The target is a DNA breaking-rejoining protein from Pseudomonas.

Target sequence: MKTWIAAVMVAMISLCAHAADTPAPRVEPIAFKAGVDSVVIKQSIKGNQTAEYTFNARAGQVLTVDFKPSKTSAYFNINAKGADSALFNGSIMGNHFLGPLPADGEYTVQVYLMRNAARRAEVASYALSVSLAQGDAAGAKTKR

Starting minibinder sequence: SRRRLREEYAYGFRRQYYYYRRRYGREFAAFMFRNILRANEDYFENKELFEEFKRIFREFERQ

Here is the predicted structure of the unmutated complex.
Amino acid sequence: MKTWIAAVMVAMISLCAHAADTPAPRVEPIAFKAGVDSVVIKQSIKGNQTAEYTFNARAGQVLTVDFKPSKTSAYFNINAKGADSALFNGSIMGNHFLGPLPADGEYTVQVYLMRNAARRAEVASYALSVSLAQGDAAGAKTKR
Amino acid sequence: SRRRLREEYAYGFRRQYYYYRRRYGREFAAFMFRNILRANEDYFENKELFEEFKRIFREFERQ
């Protein structure tokens, strides 16, 4: 039987969607199975559509995100719930994130197209790898 | 135009650092940025821009 988590997320998206302006984000929870702490997501986005991949984490867990888009106009950000600015802005910093998470809570990896590409209704496909490992903030420090 | 684009990326880089520093403290900001730079170094297409980011980060570490 299919998990109801996907159905709940779809219903929540439908409740928030307003066709007049920007489509509601495609929101999908990430489930990290026991013994497997990574997932690979292969999807596409078009225009102003965004994709949001959510997960819960504890402070000090080490997040790795690797993003392989079909177009250089596609980026990802990482947002911590309740923060007023992105934890990571891929449009500036690149396609790879590695670091300890600063707080307990919900995080979102958000995939989007740059403004001009979105306005032109461009389509980008991507492979997004998300890994969340148990870590100690002190033990995760680099020696450099 | 190329100079202006580099200036825009440098501004964004500095802004992200100050966000980390303000919200999570100086040591977290330095650690996070070091990890991010390491993770992107072999993949970043614009090598000159990436060297500029490393130079700016070294400035931050002296503050």

All structures and outcomes described here are computed predictions, and none has been tested by experiment.

What happens if we change the binder's Tyr9 to Lys, replacing a ring in the first helix that rests against the target's Ile92?

Prediction: The variant is expected to be a stronger binder than the starting design and becomes the running best. Lys9 still touches Ile92 and adds a hydrogen bond to the backbone of target Ser91, while binder Asn40 and Phe44 gain contact with target Gly94. Lysine probably suits this spot because it combines a nonpolar stem with a hydrogen-bonding tip.

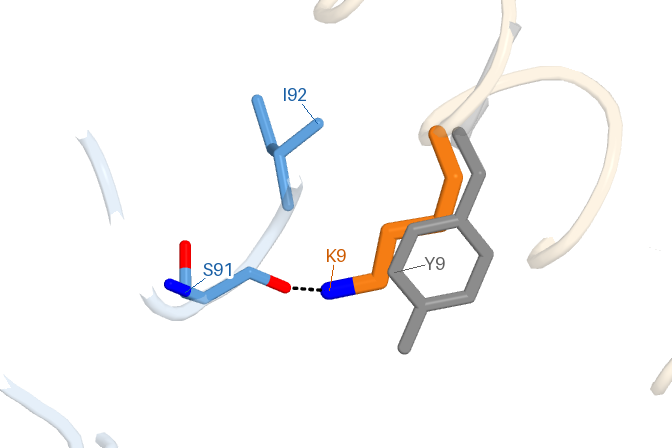
Tyr9 to Lys beside target Ser91 and Ile92, with the old side chain gray, the new one orange and target residues blue. These views use one predicted model apiece and draw its polar contacts as dashes; the description keeps to bonds found in a majority of the models.

With Lys9 carried forward, what about Glu45 to Lys, in a binder loop that only grazes the target's Thr72?

Prediction: The calculation sees little difference, and the running best stands. Lys45 finds no lasting partner, and binder Asn40 loses touch with target Gly94. Charge here seems to matter little.

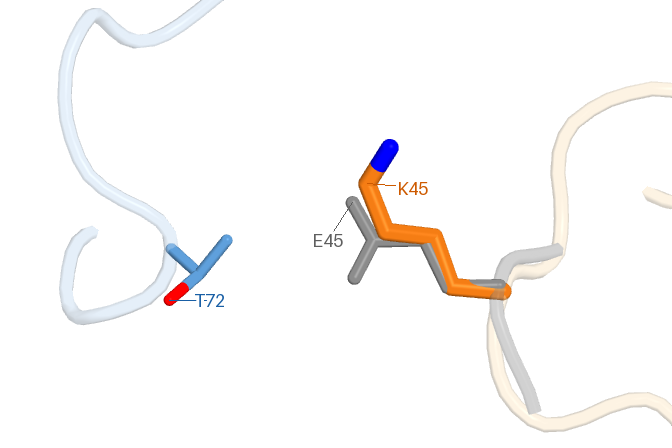
Glu45 to Lys, with target Thr72.

Next door, the binder's Phe44 lies against the target's Gly94. How does Phe44 to Lys fare?

Prediction: It is strongly disfavored relative to the running best. Lys44 has no stable contact with the target, and binder Met32 parts from target Gly99 and Pro100. Glycine leaves its backbone accessible, and a flat ring probably covers it better than a flexible, charged chain.

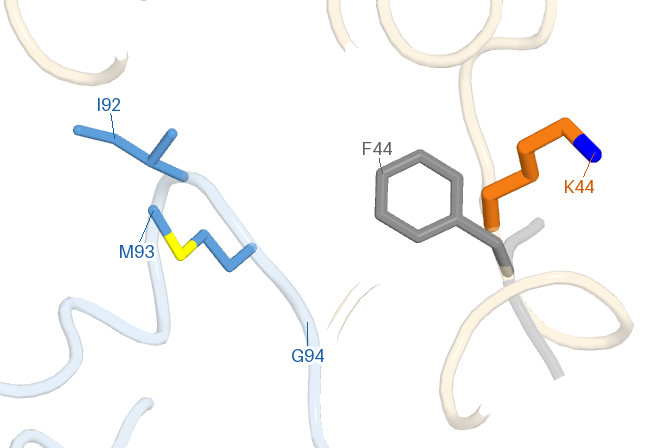
Phe44 to Lys, with target Ile92, Met93 and Gly94.

In the same loop, Tyr43 leans on the target's His96. What do you expect from Tyr43 to Ser?

Prediction: The replacement is expected to be about neutral and is not kept. Ser43 hydrogen-bonds to His96, while binder Ala39 loses contact with that histidine. The new bond may roughly offset the lost packing.

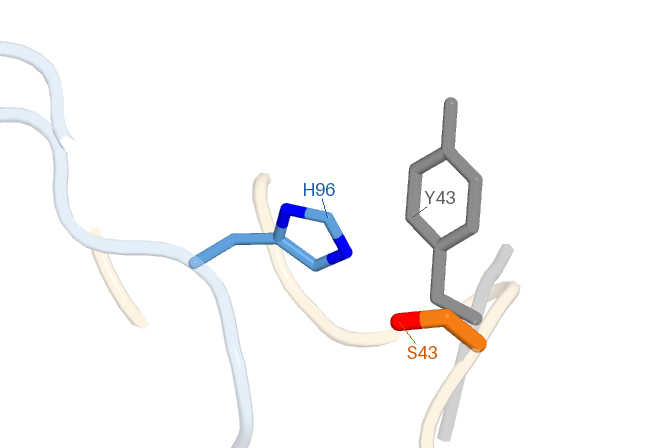
Tyr43 to Ser, with target His96.

Suppose we change Glu45 to Ala, trimming the binder side chain that brushes target Thr72. What follows?

Prediction: The variant comes out about level with the running best, which stays in place. Ala45 makes no persistent target contact, again suggesting that the glutamate contributes little.

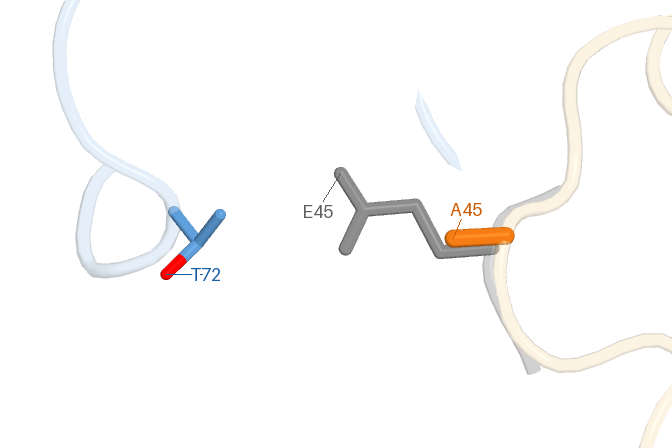
Glu45 to Ala, with target Thr72.

Asn40, in the binder's second helix, hydrogen-bonds to the backbone of target Met93, Asn95 and His96 and sits against Gly94 and His96. What does Asn40 to Arg do?

Prediction: It is expected to hurt badly. The calculation cannot place this variant on the target with confidence, so its contacts are unknown. Arginine is plausibly too long for a site where a short amide meets several backbone groups.

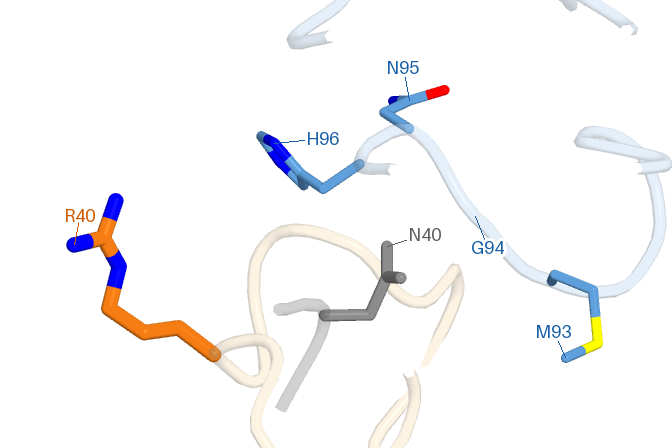
Asn40 to Arg, laid onto the earlier design's pose, with target Met93, Gly94, Asn95 and His96.

Return to the binder ring that covers target Gly94. What comes of Phe44 to Ser?

Prediction: This variant is expected to be a weaker binder than the running best. Ser44 has no steady hold on the target, probably because it is too small to reach the surface the ring covers.

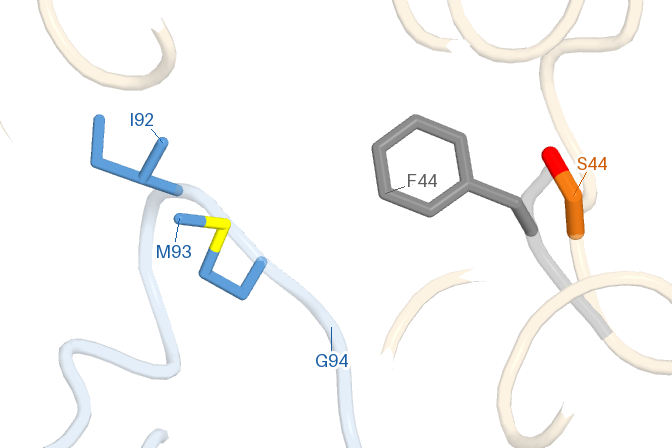
Phe44 to Ser, with target Ile92, Met93 and Gly94.

Gly12, in the binder's first helix, scarcely reaches the target's Ile92. How does Gly12 to Ile compare?

Prediction: The calculation disfavors it. Ile12 does settle against Ile92, and binder Arg23 meets target Ala83. However, binder Lys9 loses its hydrogen bond to target Ser91, and binder Phe33 leaves target Met93. The added bulk may displace interactions worth more than those it creates.

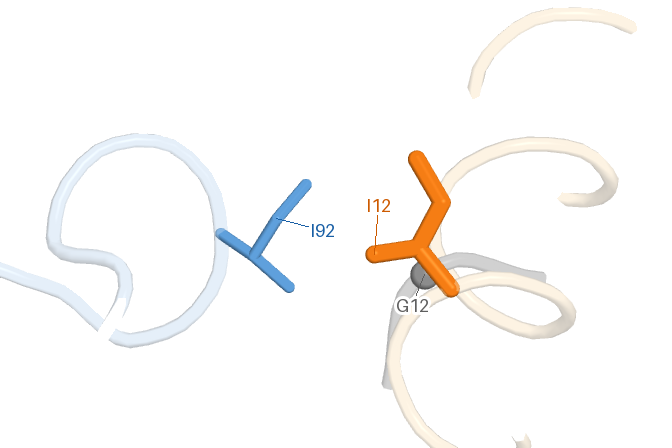
Gly12 to Ile, with target Ile92.

The binder's Phe13 presses against the target's Met93. What if we change Phe13 to Trp?

Prediction: A much weaker binder is expected. Trp13 trades Met93 for target Ile92, touching it and hydrogen-bonding to its backbone. Binder Met32, Ile36 and Ala39 lose target Pro100, Phe97 and His96, respectively. The likely cause is a poorer shape match at Met93 that also unsettles the second helix.

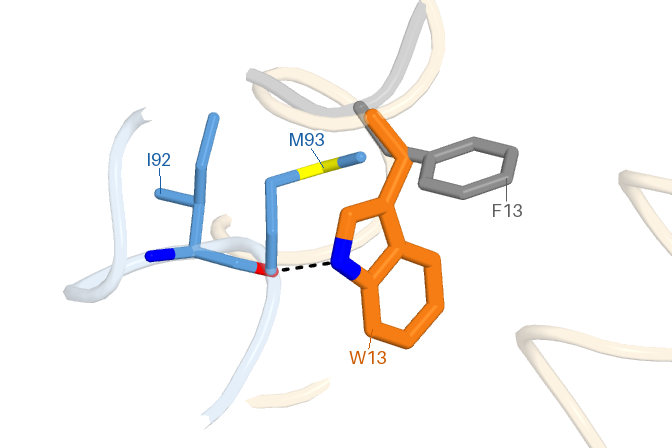
Phe13 to Trp, with target Ile92 and Met93.

And Phe44 to Asn, which puts an amide where the binder's ring meets target Gly94?

Prediction: This replacement is expected to hurt greatly. Asn44 does not stay in contact with the target, and binder Asn40 also loses Gly94. Lysine, serine and asparagine all fall short, suggesting a need for a broad nonpolar surface. The contacts do not fully explain why serine costs least.

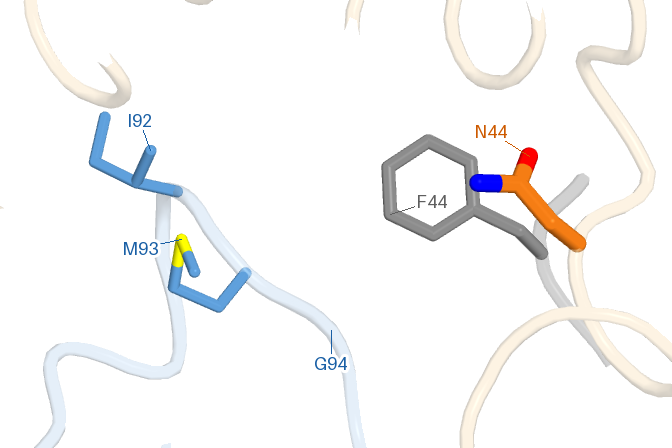
Phe44 to Asn, with target Ile92, Met93 and Gly94.

Tyr20, in the binder's first helix, lies against the target's Leu87 and hydrogen-bonds to its backbone. Where does Tyr20 to Arg leave us?

Prediction: The variant is disfavored. Arg20 keeps both interactions and adds a bond to the backbone of target Ala86. Binder Tyr24 and Met32 also reach Leu87, and binder Arg23 reaches target Ala83. Yet binder Gln16 loses its own bond to Ala86, and Met32 leaves target Phe97 and Gly99. Arginine may be competing with a neighbor and shifting useful packing.

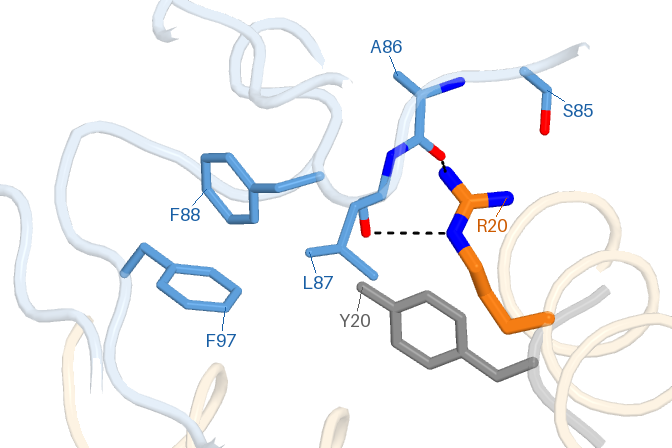
Tyr20 to Arg, with target Ser85, Ala86, Leu87, Phe88 and Phe97.

What about Asn40 to Gln, which lengthens by one carbon the binder side chain bonded to the backbone of target Met93, Asn95 and His96?

Prediction: The calculation strongly disfavors it. Gln40 keeps the bonds to Met93 and His96 but misses Asn95, and binder Ala39 slips off His96. Taken with arginine, this suggests that the site demands a precise reach.

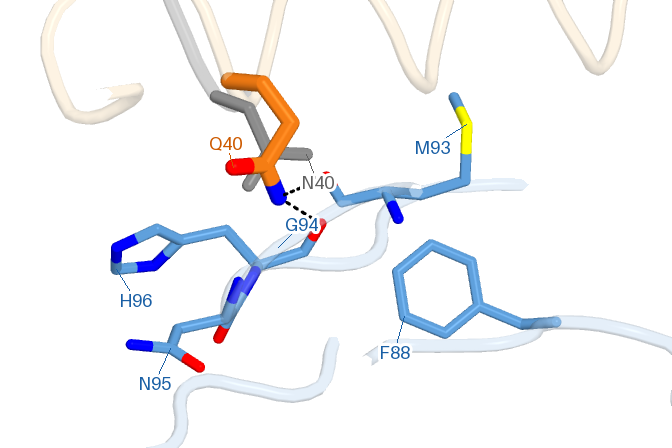
Asn40 to Gln, with target Phe88, Met93, Gly94, Asn95 and His96.

Met32, in the binder's second helix, nestles against the target's Phe97, Gly99 and Pro100. How would you judge Met32 to Phe?

Prediction: The variant is expected to be a far weaker binder. Phe32 keeps Gly99 and Pro100 but exchanges Phe97 for target Leu87. Binder Tyr19 loses a hydrogen bond to target Asp84, and binder Phe33 and Asn40 lose target Met93 and Gly94, respectively. A rigid ring probably cannot follow this surface as methionine does.

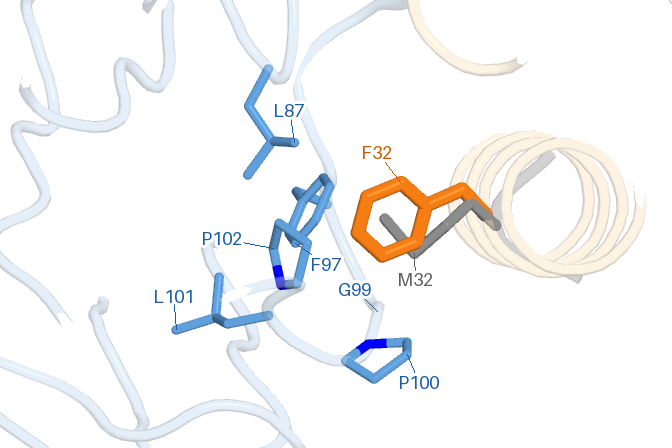
Met32 to Phe, with target Leu87, Phe97 and Gly99 through Pro102.

From the binder's first helix, Gln16 hydrogen-bonds to the backbone of target Ala86. What is the effect of Gln16 to Val?

Prediction: It is expected to hurt severely. Val16 only skims target Ala86 and Leu87, and the bond from binder Tyr19 to target Asp84 disappears. Valine's short side chain cannot form hydrogen bonds, which likely explains much of the cost.

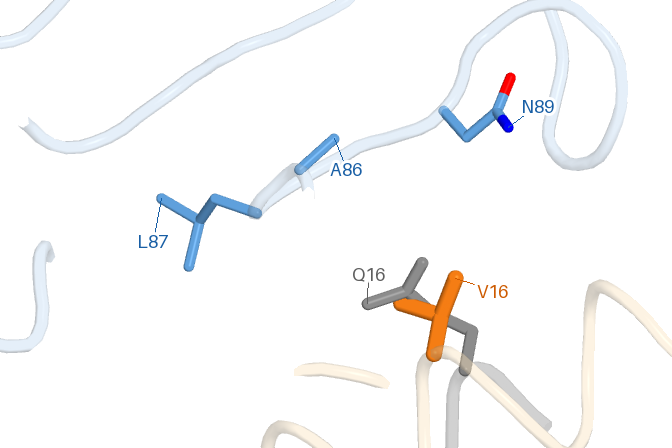
Gln16 to Val, with target Ala86, Leu87 and Asn89.

Phe33, in the binder's second helix, touches the target's Met93. What happens with Phe33 to Trp?

Prediction: This variant is heavily disfavored. Trp33 makes no lasting target contact, although binder Phe53 now reaches Met93. Binder Tyr19 settles against target Asp84, moving its hydrogen bond to that residue's backbone, and binder Met32 loses target Gly99 and Pro100. The larger ring seems to force a rearrangement.

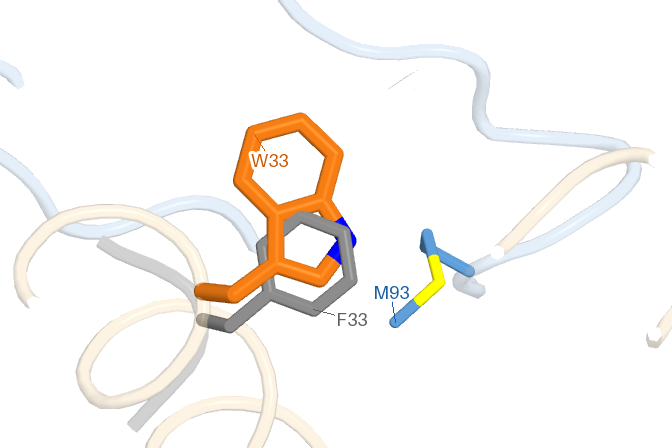
Phe33 to Trp, with target Met93.

Earlier in that helix, Phe28 rests on the target's Pro102. What do you expect from Phe28 to Tyr?

Prediction: The calculation favors this variant, which becomes the running best with both Lys9 and Tyr28. The ring keeps Pro102 and now also touches target Pro100 and hydrogen-bonds to its backbone, though binder Asn35 loses target Leu98. The hydroxyl probably adds an anchor while preserving the ring's fit.

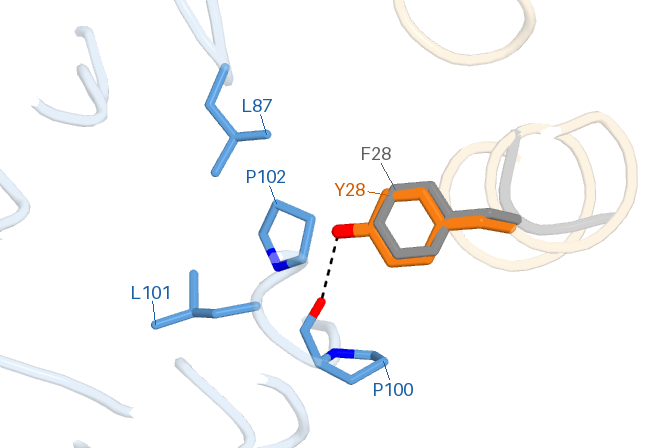
Phe28 to Tyr, with target Leu87, Pro100, Leu101 and Pro102.

On this new background, how does Phe13 to Leu fare, replacing a binder ring that lies against target Met93?

Prediction: It is expected to give a much weaker binder. Leu13 contacts target Ile92 instead, and binder Phe44 and Phe53 lose target Gly94 and Ile92, respectively. Binder Gln16 reaches Met93 and binder Tyr19 bonds to the backbone of target Ser85, apparently without compensating. Since tryptophan also abandons Met93, phenylalanine's particular shape seems to matter.

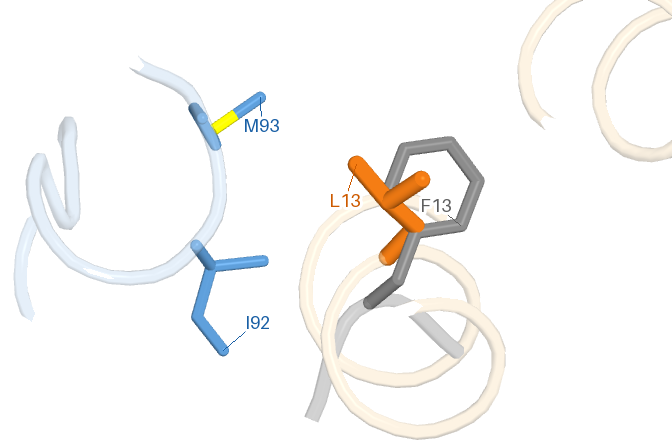
Phe13 to Leu, with target Ile92 and Met93.

Ile56, in the binder's third helix, has no regular contact with the target. What does Ile56 to Val do?

Prediction: The calculation strongly disfavors it. Val56 likewise stays off the target, while binder Phe44 loses target Gly94 and binder Tyr19 gains a bond to the backbone of target Ser85. These changes hardly explain so large an effect; the binder's internal packing may suffer.

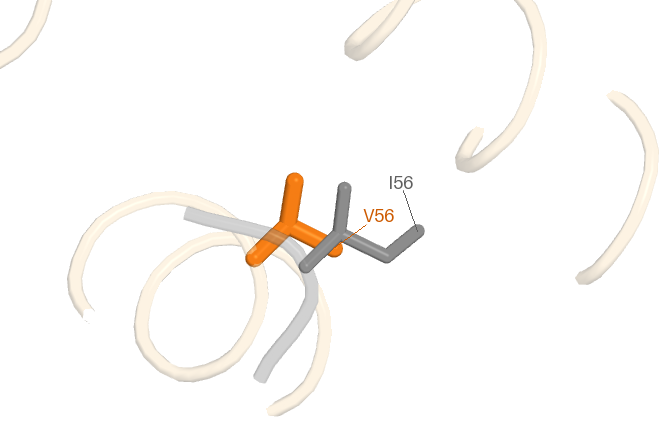
Ile56 to Val, with no target residue near enough to be drawn.

The overall best design combines Tyr9 to Lys with Phe28 to Tyr. It is expected to be a much stronger binder than the starting design, and its interface is predicted with confidence.

Final sequence: SRRRLREEKAYGFRRQYYYYRRRYGREYAAFMFRNILRANEDYFENKELFEEFKRIFREFERQ

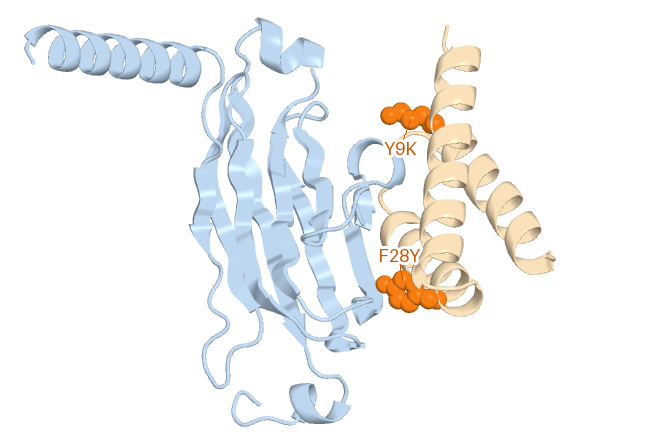
The final complex, with the target pale blue, the binder pale orange and the changed side chains, Lys9 and Tyr28, as orange spheres.

What, then, does this target want from a binder? The predictions favor side chains that hydrogen-bond to its backbone: binder Lys9 to target Ser91, Gln16 to Ala86, Tyr20 to Leu87, Tyr28 to Pro100, and the short amide of Asn40 to Met93, Asn95 and His96.

They also favor closely fitted nonpolar groups: binder Phe13 and Phe33 on target Met93, Phe44 over Met93 and Gly94, and flexible Met32 across Phe97, Gly99 and Pro100. Binder Tyr19, Tyr24, Phe31, Ile36, Ala39 and Phe53 also line the interface, but no variant probes their preferences. Binder position 43 accepts serine, and position 45 accepts lysine or alanine.

In the binder, the predictions argue against lengthening Asn40, resizing Phe13, enlarging Gly12, Met32 or Phe33, making Phe44 polar, and placing valine at 16 or arginine at 20. They also favor keeping Ile56, although it lies off the interface. A new contact appears most useful when it leaves the neighboring hydrogen bonds and packing largely intact.